Q: The target is a bacterial CENP-V/GFA domain-containing protein, with this sequence: MGDISGKCLCEAVQYRICGSLGPIYNCHCSKCRRWHGAAFRTRASFKREQFSWLSGADNLSSYASSDNVTRYFCSTCGSPLISTYKDHPDVLGIALGGLEGDISGRPQAHLFTDSKASWHQITDDLPQHSGWPGTESAVRKTVD

The starting minibinder has this sequence: SEEIERIKEETIEEMVELAEEVLRNGGKPSEEIVRRFKRVLRRGYERLIEEAGDEWEKAARKLVYDMWMYHPHEALVFVEAMREVFQEFRRRQ

Co-folded model of the target and the binder:
């Protein structure tokens, strides 16, 4: 019973994710900001096998934003939906903005904050990382 | 290369085993488990340097990226340890 559902703005594309998501992040990279028209993309990863299109799978467009990442969105309304990864074909990314109902997870960190929009202020105490954690210096310390 | 991929896979496997030990116990990793994790990752990076030479950093970044993509809950356990070991090796250059 732990299914998560979501849809695009026009509701033509609807989907389901069985089971739980991976950790939720706010990604401040410039591609995410441009794709979402927003200060950051709230996203989570999960396994491809968890994902099903419920309707509208033939109403998708895509854009390969890098050699690794392809971004899928509704052909009609433009809503961002999932991302796929050439290097990790069994992993999908999901934009949380289209999810219906509440979910148990909450954002764990901000990623790519060196590319953060200058007009946006982060006001929470979540960890901030300049890129993927573990290979870059933290931009700001976590609040203890 | 096949050897670089093997090094990454073996290193990640050991890292995940340590993270799973922490997750089973529901707490913060002990200082001892953090030391074991760092030892595993240092050995992995030493092997990457020996095998890949100047390209070790690219391989190390890919190792960490793969850890996040396949084992995100486990990677969360050791974020600071991964950062510390990576910076340690960068300073050697």
């Amino acid at each position: 019973m732990g299914d998560i559902s979501g849809k695009c703005l026009c509701e033509a594309v609807q989907y389901r994710i069985c089971g739980s998501l991976g950790p939720i992040y706010n990604c401040h990279c410039s591609k995410c900001r441009r794709w979402h028209g927003a200060a950051f993309r709230t996203r989570a990863s999960f396994k491809r096998e968890q994902f099903s299109w419920l309707s509208g799978a033939d109403n998708l467009s895509s854009y390969a934003s890098s050699d690794n990442v392809t971004r899928y969105f509704c052909s009609t309304c433009g809503s961002p939906l999932i991302s796929t990864y050439k290097d990790h074909p069994d992993v999908l990314g999901i934009a949380l903005g289209g999810l219906e109902g509440d979910i148990s997870g909450r954002p764990q960190a901000h990623l790519f904050t060196d590319s953060k929009a200058s007009w946006h202020q982060i006001t929470d105490d979540l960890p901030q990382h300049s890129g993927w954690p573990g290979t870059e210096s933290a931009v700001r310390k976590t609040v203890d | 290369s096949e050897e670089i991929e093997r090094i990454k896979e073996e290193t990640i496997e050991e890292m995940v085993e340590l993270a799973e030990e922490v997750l089973r116990n529901g707490g913060k990793p002990s200082e001892e488990i953090v030391r074991r994790f760092k030892r595993v990752l240092r050995r992995g990076y030493e092997r990457l340097i020996e095998e890949a030479g100047d390209e070790w950093e690219k391989a190390a970044r890919k190792l960490v990226y793969d850890m996040w993509m396949y084992h995100p809950h486990e990677a969360l356990v050791f974020v600071e340890a991964m950062r510390e070991v990576f910076q340690e090796f960068r300073r050697r250059q």

A: All the structures and effects here come from comparing computed predictions, and none is measured.

Q: Does the V64→K candidate bind more tightly or more loosely than the starting design, our reference?

A: More loosely, by prediction. V64, on the binder's third helix, rests against target G134 and T135. Lysine leaves the binding arrangement uncertain, perhaps because a long, charged side chain fits poorly against that loop. Valine stays.

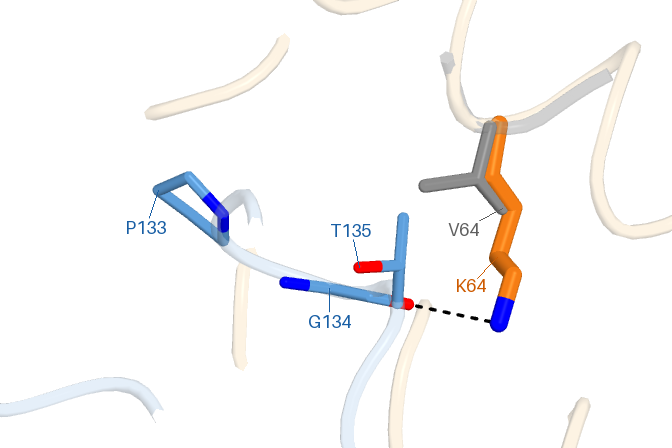
V64→K beside target P133, G134 and T135, with the old side chain gray, the new one orange and target residues blue. Only one of the repeated predictions is pictured each time, with dashes for its possible hydrogen bonds; the description keeps to bonds found in a majority of the models.

Q: Does K62→R/Y65→T/M69→T improve complementarity with the target?

A: No, predicted binding worsens, and no reliable complex emerges. On helix 3, K62 only grazes the target, but Y65 hydrogen-bonds to target N68 and touches H88 and W132, while M69 nestles against target Y85, H88 and V91. Threonines may be too short to replace them. The set is dropped.

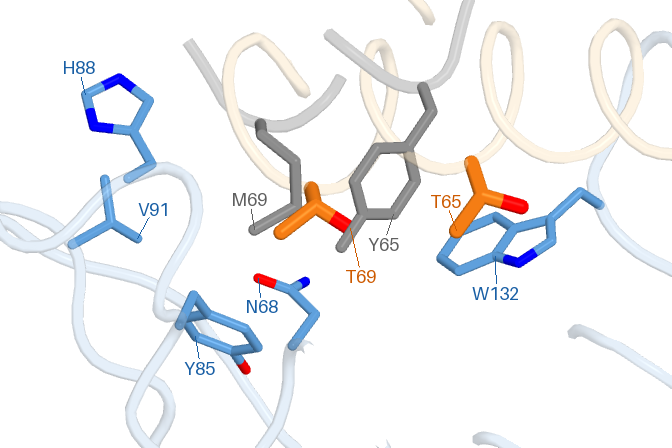
M69→T and Y65→T with target N68, Y85, H88, V91 and W132.

Q: Following Y65→R/H73→K, how does the binder compare with the reference?

A: It is expected to bind worse and is set aside. The mutations remove Y65's ring from beside target W132 and H73's ring, on helix 4, from target G22 and P23. Flexible cations may cover these surfaces less well, though the new placement is too doubtful to tell.

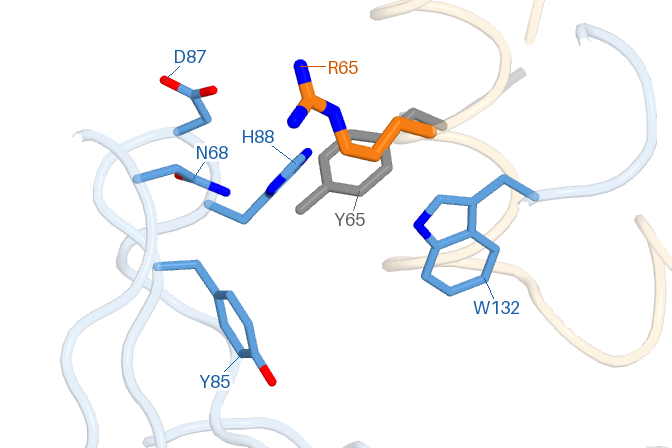
Y65→R with target N68, Y85, D87, H88 and W132.

Q: What is the net effect of Y70→F?

A: A predicted loss, with no dependable docking, so tyrosine stays. Y70, on helix 3, hydrogen-bonds to target H88 and D90. Phenylalanine lacks only the hydroxyl, which suggests this site needs a polar group.

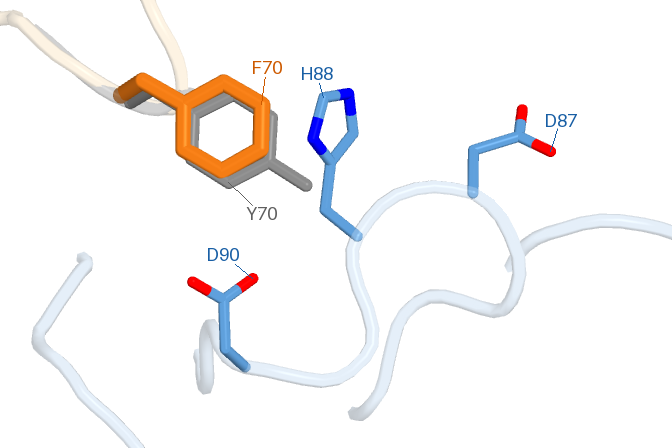
Y70→F with target D87, H88 and D90.

Q: Y70→E/H73→F: keep or toss?

A: Keep; modelled binding improves greatly, making this the reference. E70 retains a hydrogen bond to target H88 but not D90, and F73 covers target G22 and P23 as histidine did. Binder K62 gains a salt bridge to target D87, while binder Y65 leaves H88. Neither mutation can take sole credit.

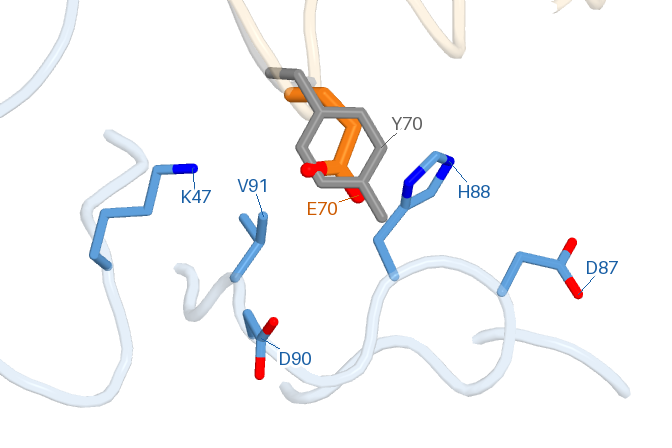
Y70→E with target K47, D87, H88, D90 and V91.

Q: Would you call D66→Q/L76→M/Q87→K a stronger or weaker binder?

A: Weaker, as computed, so it goes. On helix 3, Q66 loses aspartate's hydrogen bond to target H88, and binder K62's salt bridge disappears. On helix 4, M76 adds target Q108 to its P23 contact, but K87 gives up glutamine's contact with target S137. The lost polar bonds plausibly outweigh methionine's extra reach.

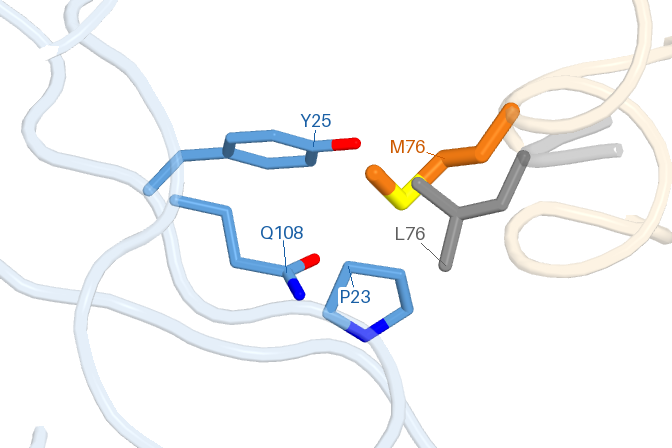
L76→M with target P23, Y25 and Q108.

Q: Does M69→S/F73→D/F86→V bind more tightly or more loosely?

A: Far more loosely, in a prediction that cannot place the binder with any certainty. Large hydrophobic groups are taken from target Y85, H88 and V91 (M69), G22 and P23 (F73), and T135 (F86, on helix 4). That combined loss of surface may be too much, and the reference stands.

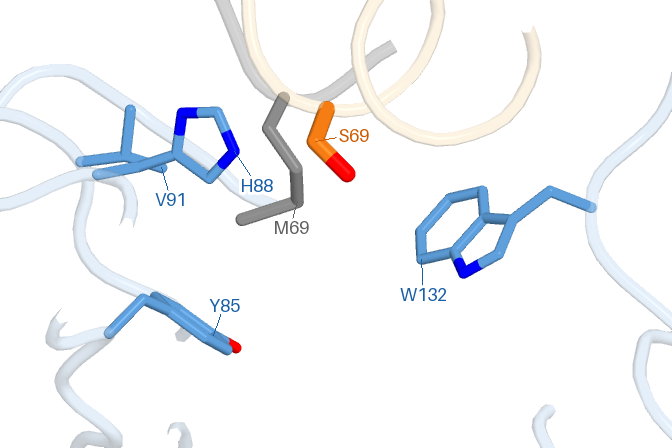
M69→S laid onto the earlier design's pose, with target Y85, H88, V91 and W132.

Q: Does R61→F/M82→D improve the fit?

A: No, predicted binding worsens sharply, and the pair is rejected. R61, on helix 3, hydrogen-bonds to the backbone of target T135, which phenylalanine's ring cannot do. M82, on helix 4, just brushes target P133 and G134, and a charge there might disturb the binder's own packing. Without a trustworthy complex, both explanations are tentative.

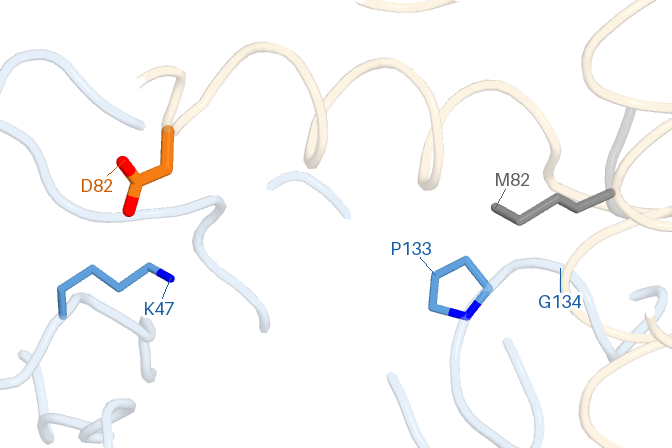
M82→D laid onto the earlier design's pose, with target K47, P133 and G134.

Q: How does F73→D alone compare with the reference?

A: It is predicted to bind comparably, and F73 stays. Aspartate hardly reaches target P23, while binder V79 picks up target P133. The ring seems dispensable, which points toward E70 in the earlier gain, and toward M69→S or F86→V in the large loss that included F73→D.

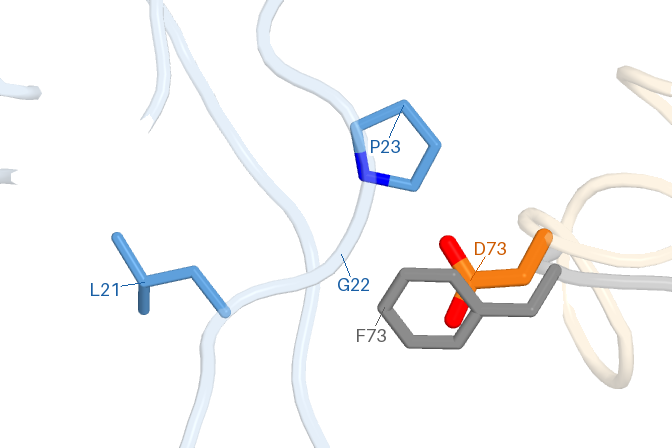
F73→D with target L21, G22 and P23.

Q: What does P72→G do to binding overall?

A: It brings a computed gain and becomes the reference. Proline, near the start of helix 4, leans on target P23; glycine only skims target P23 and Y25, while binder V79 meets target P133. F73→D added that V79 contact without benefit, so a freer backbone or relieved crowding may matter more.

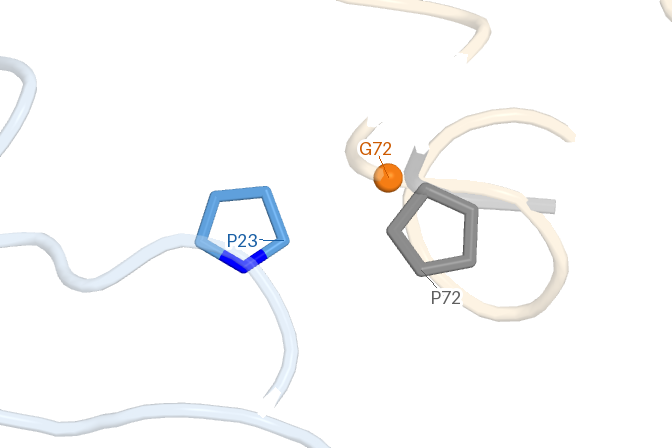
P72→G beside target P23.

Q: Keep or toss E20→R/F86→Y/F89→Q?

A: Keep; predicted binding improves, and all three carry forward. Y86 lies against target T135 as phenylalanine did. Positions 20, on helix 1, and 89, on helix 4, have no lasting target contact before or after, and binder R61 loses its hydrogen bond to T135. The contacts don't explain this gain.

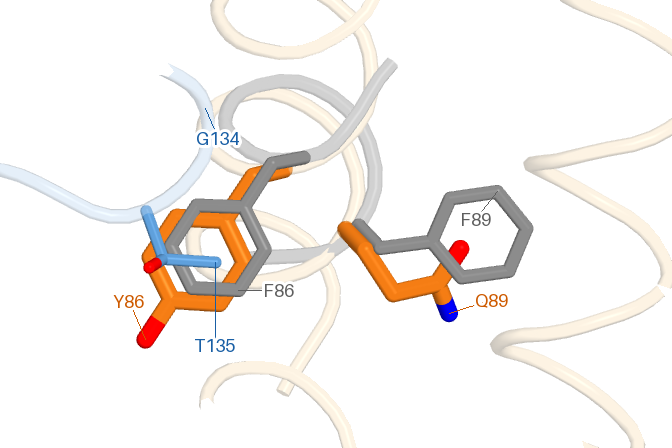
F86→Y and F89→Q with target G134 and T135.

Q: Is V64→I/Y65→M/Q87→Y stronger or weaker?

A: Weaker in the model, so it is discarded. I64 keeps valine's contacts, Y87 gains contact with target E136 and hydrogen bonding to S137, and binder M69 reaches target W132. But M65, though still against W132, lacks tyrosine's hydrogen bond to target N68, a likely cost.

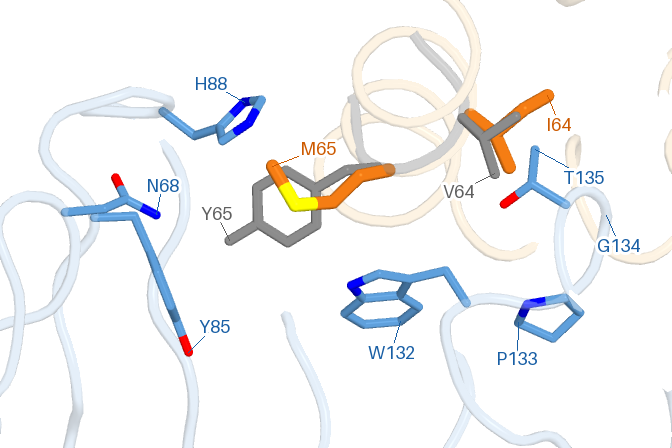
V64→I and Y65→M with target N68, Y85, H88, W132 and P133 to T135.

Q: Is binding tighter or looser with M69→Y/E70→Q?

A: Much looser, by prediction, and the reference holds. Y69 adds target V91 and W132 to methionine's contacts, and binder Y65 regains target H88. Q70, however, loses the salt bridge E70 now makes with target K47, along with the hydrogen bond to H88. The bulky ring may be pushing its neighbour out of position.

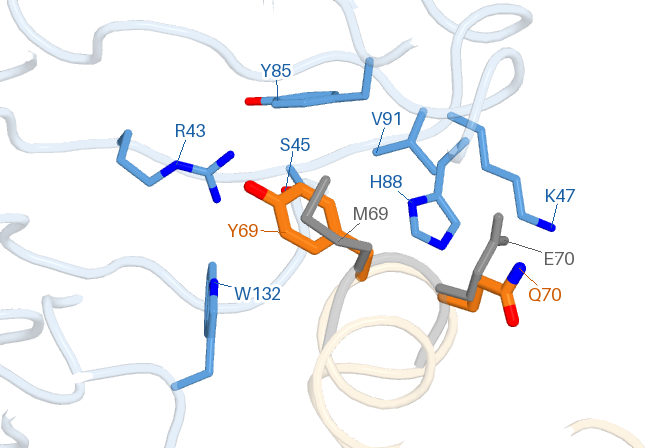
M69→Y and E70→Q with target R43, S45, K47, Y85, H88, V91 and W132.

Q: Does Y86→F improve complementarity?

A: No, modelled binding is essentially unchanged, so Y86 remains. Either ring sits against target T135. The hydroxyl apparently adds little, which hints that the earlier gain involved E20→R or F89→Q, acting indirectly.

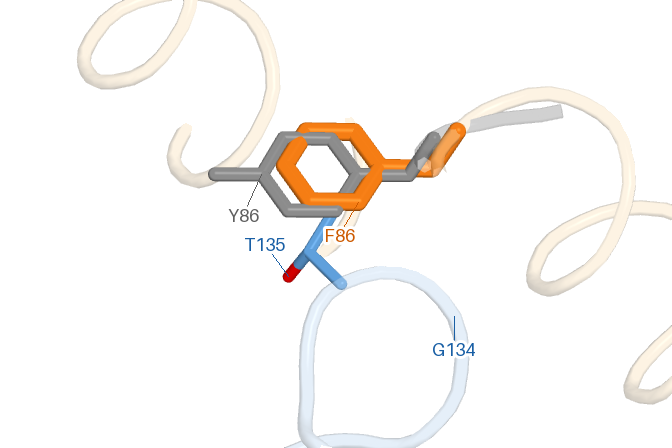
Y86→F with target G134 and T135.

Q: After Y65→T/D66→Y/E70→D, where does the binder stand?

A: It is expected to bind far worse, with no credible placement, and is dropped. The mutations disturb Y65's bond to target N68, D66's to target H88, and E70's to target K47 and H88. Aspartate keeps the charge at 70 but may fall short of its partners; the individual costs can't be separated.

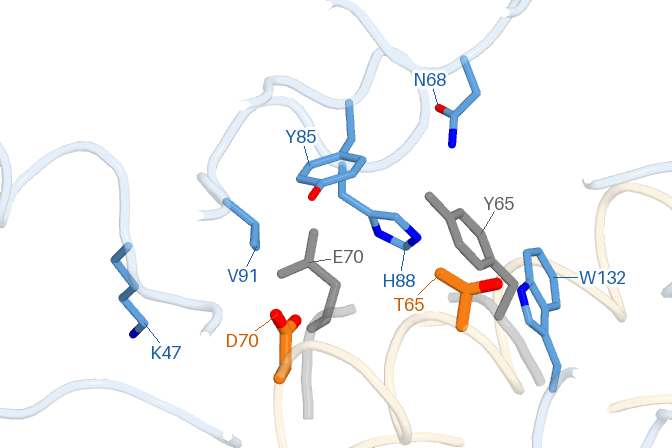
E70→D and Y65→T with target K47, N68, Y85, H88, V91 and W132.

Q: What is the net result of R61→L/Y65→D/D66→V?

A: A predicted loss, so none is kept. L61 still touches target T135. D65 trades target N68 and W132 for a hydrogen bond to H88 and sits near target D87, where like charges probably repel. V66 touches H88 but cannot hydrogen-bond with it. Binder L76 gains target Q108, while binder V64 slips off G134.

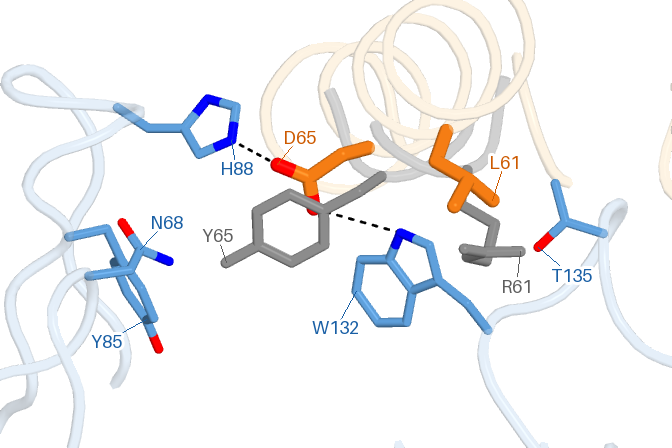
Y65→D and R61→L with target N68, Y85, H88, W132 and T135.

Q: And R61→E/F73→E/L76→I, keep or toss?

A: Toss; computed binding worsens. E61 maintains contact with target T135, but E73 only grazes target L21 to P23, and I76 leaves P23 for a faint touch on Q108. Since an acid at 73 was tolerated before, the cost may lie in uncovering P23 from both positions, or in reversing the charge at 61.

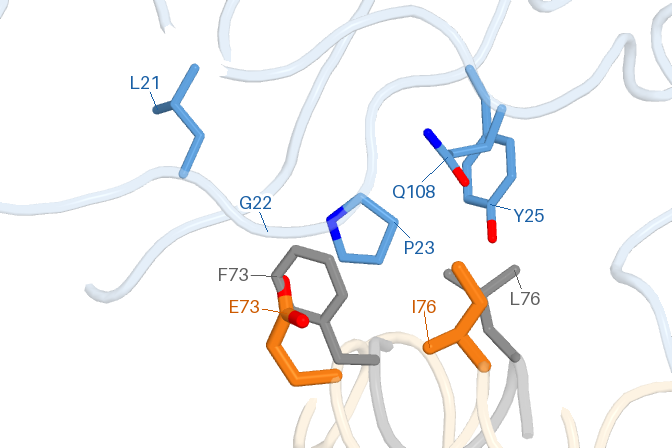
F73→E and L76→I with target L21, G22, P23, Y25 and Q108.

Q: Would E70→Q/R83→Y/Q87→F make a stronger or weaker binder?

A: Stronger, as predicted, and it becomes the reference. Q70 exchanges glutamate's salt bridge for hydrogen bonding to target K47, H88 and D90; an amide can both donate and accept. Its earlier poor showing may therefore have depended on Y69. On helix 4, Y83 gives up arginine's salt bridge to target E136, keeps the hydrogen bond to H129 and lies along P133 to T135, while F87 settles against E136. Binder M69 gains target W132, and binder V64 loses G134. The credit belongs to the set.

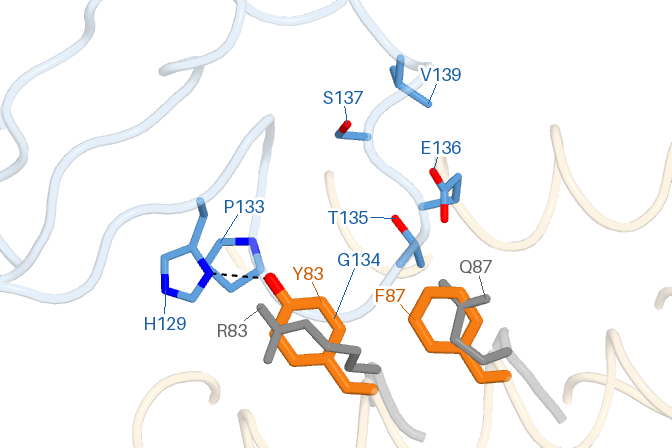
R83→Y and Q87→F with target H129, P133 to S137 and V139.

Q: Does Y65→R/F73→H/Y83→R bind more tightly or more loosely?

A: More loosely, by prediction, so the reference stays. R65 keeps target W132 and swaps the N68 bond for a salt bridge to target D87, and H73 adds a hydrogen bond to target L21's backbone. But R83 abandons target H129 and P133 to T135 for A138, binder Q70 loses target K47 and D90, and binder D66 comes close to the like-charged D87. Those setbacks seem to outweigh the new bonds.

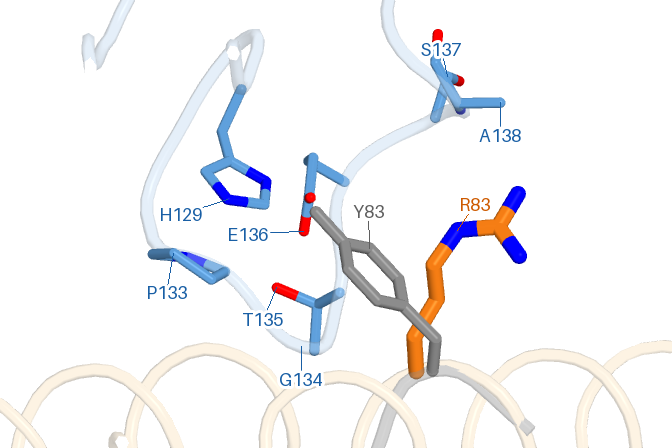
Y83→R with target H129 and P133 to A138.

Q: Which design comes out best overall?

A: The one carrying E20→R/Y70→Q/P72→G/H73→F/R83→Y/F86→Y/Q87→F/F89→Q. It is predicted to bind far better than the start, with a confidently modelled interface. Its sequence is: SEEIERIKEETIEEMVELAREVLRNGGKPSEEIVRRFKRVLRRGYERLIEEAGDEWEKAARKLVYDMWMQHGFEALVFVEAMYEVYFEQRRRQ

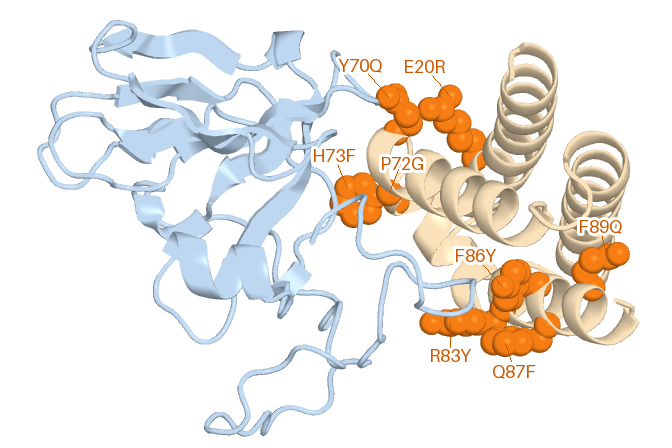
The final complex, with the target pale blue, the binder pale orange and side chains that differ from the start as orange spheres.

Q: What does this target want from a binder?

A: The predictions favor a polar cluster on helix 3: lysine at 62 for target D87, aspartate at 66 for target H88, and glutamate or glutamine at 70 for target K47 and H88, with glutamine also reaching D90. Beside it they favor tyrosine at 65, facing target N68 and W132, and methionine at 69, against target Y85, H88 and W132. Every candidate altering 65, 66 or 69 fares worse, though always with other mutations present. Binder W68, never varied, lies against target Y25, W132 and P133 and bonds to P133's backbone.

On helix 4, they favor glycine at 72, leucine at 76 over target P23, and aromatic rings at 83, 86 and 87 along the target's H129 to E136 loop, where binder V79 touches P133 and binder R90 pairs with E136. Position 73 is more forgiving.

They argue against lysine at 64, a purely nonpolar ring at 70, shrinking or enlarging 69, and an acid at 65 near target D87. Extra contacts often fail to help the modelled binding when existing hydrogen bonds are lost in the exchange.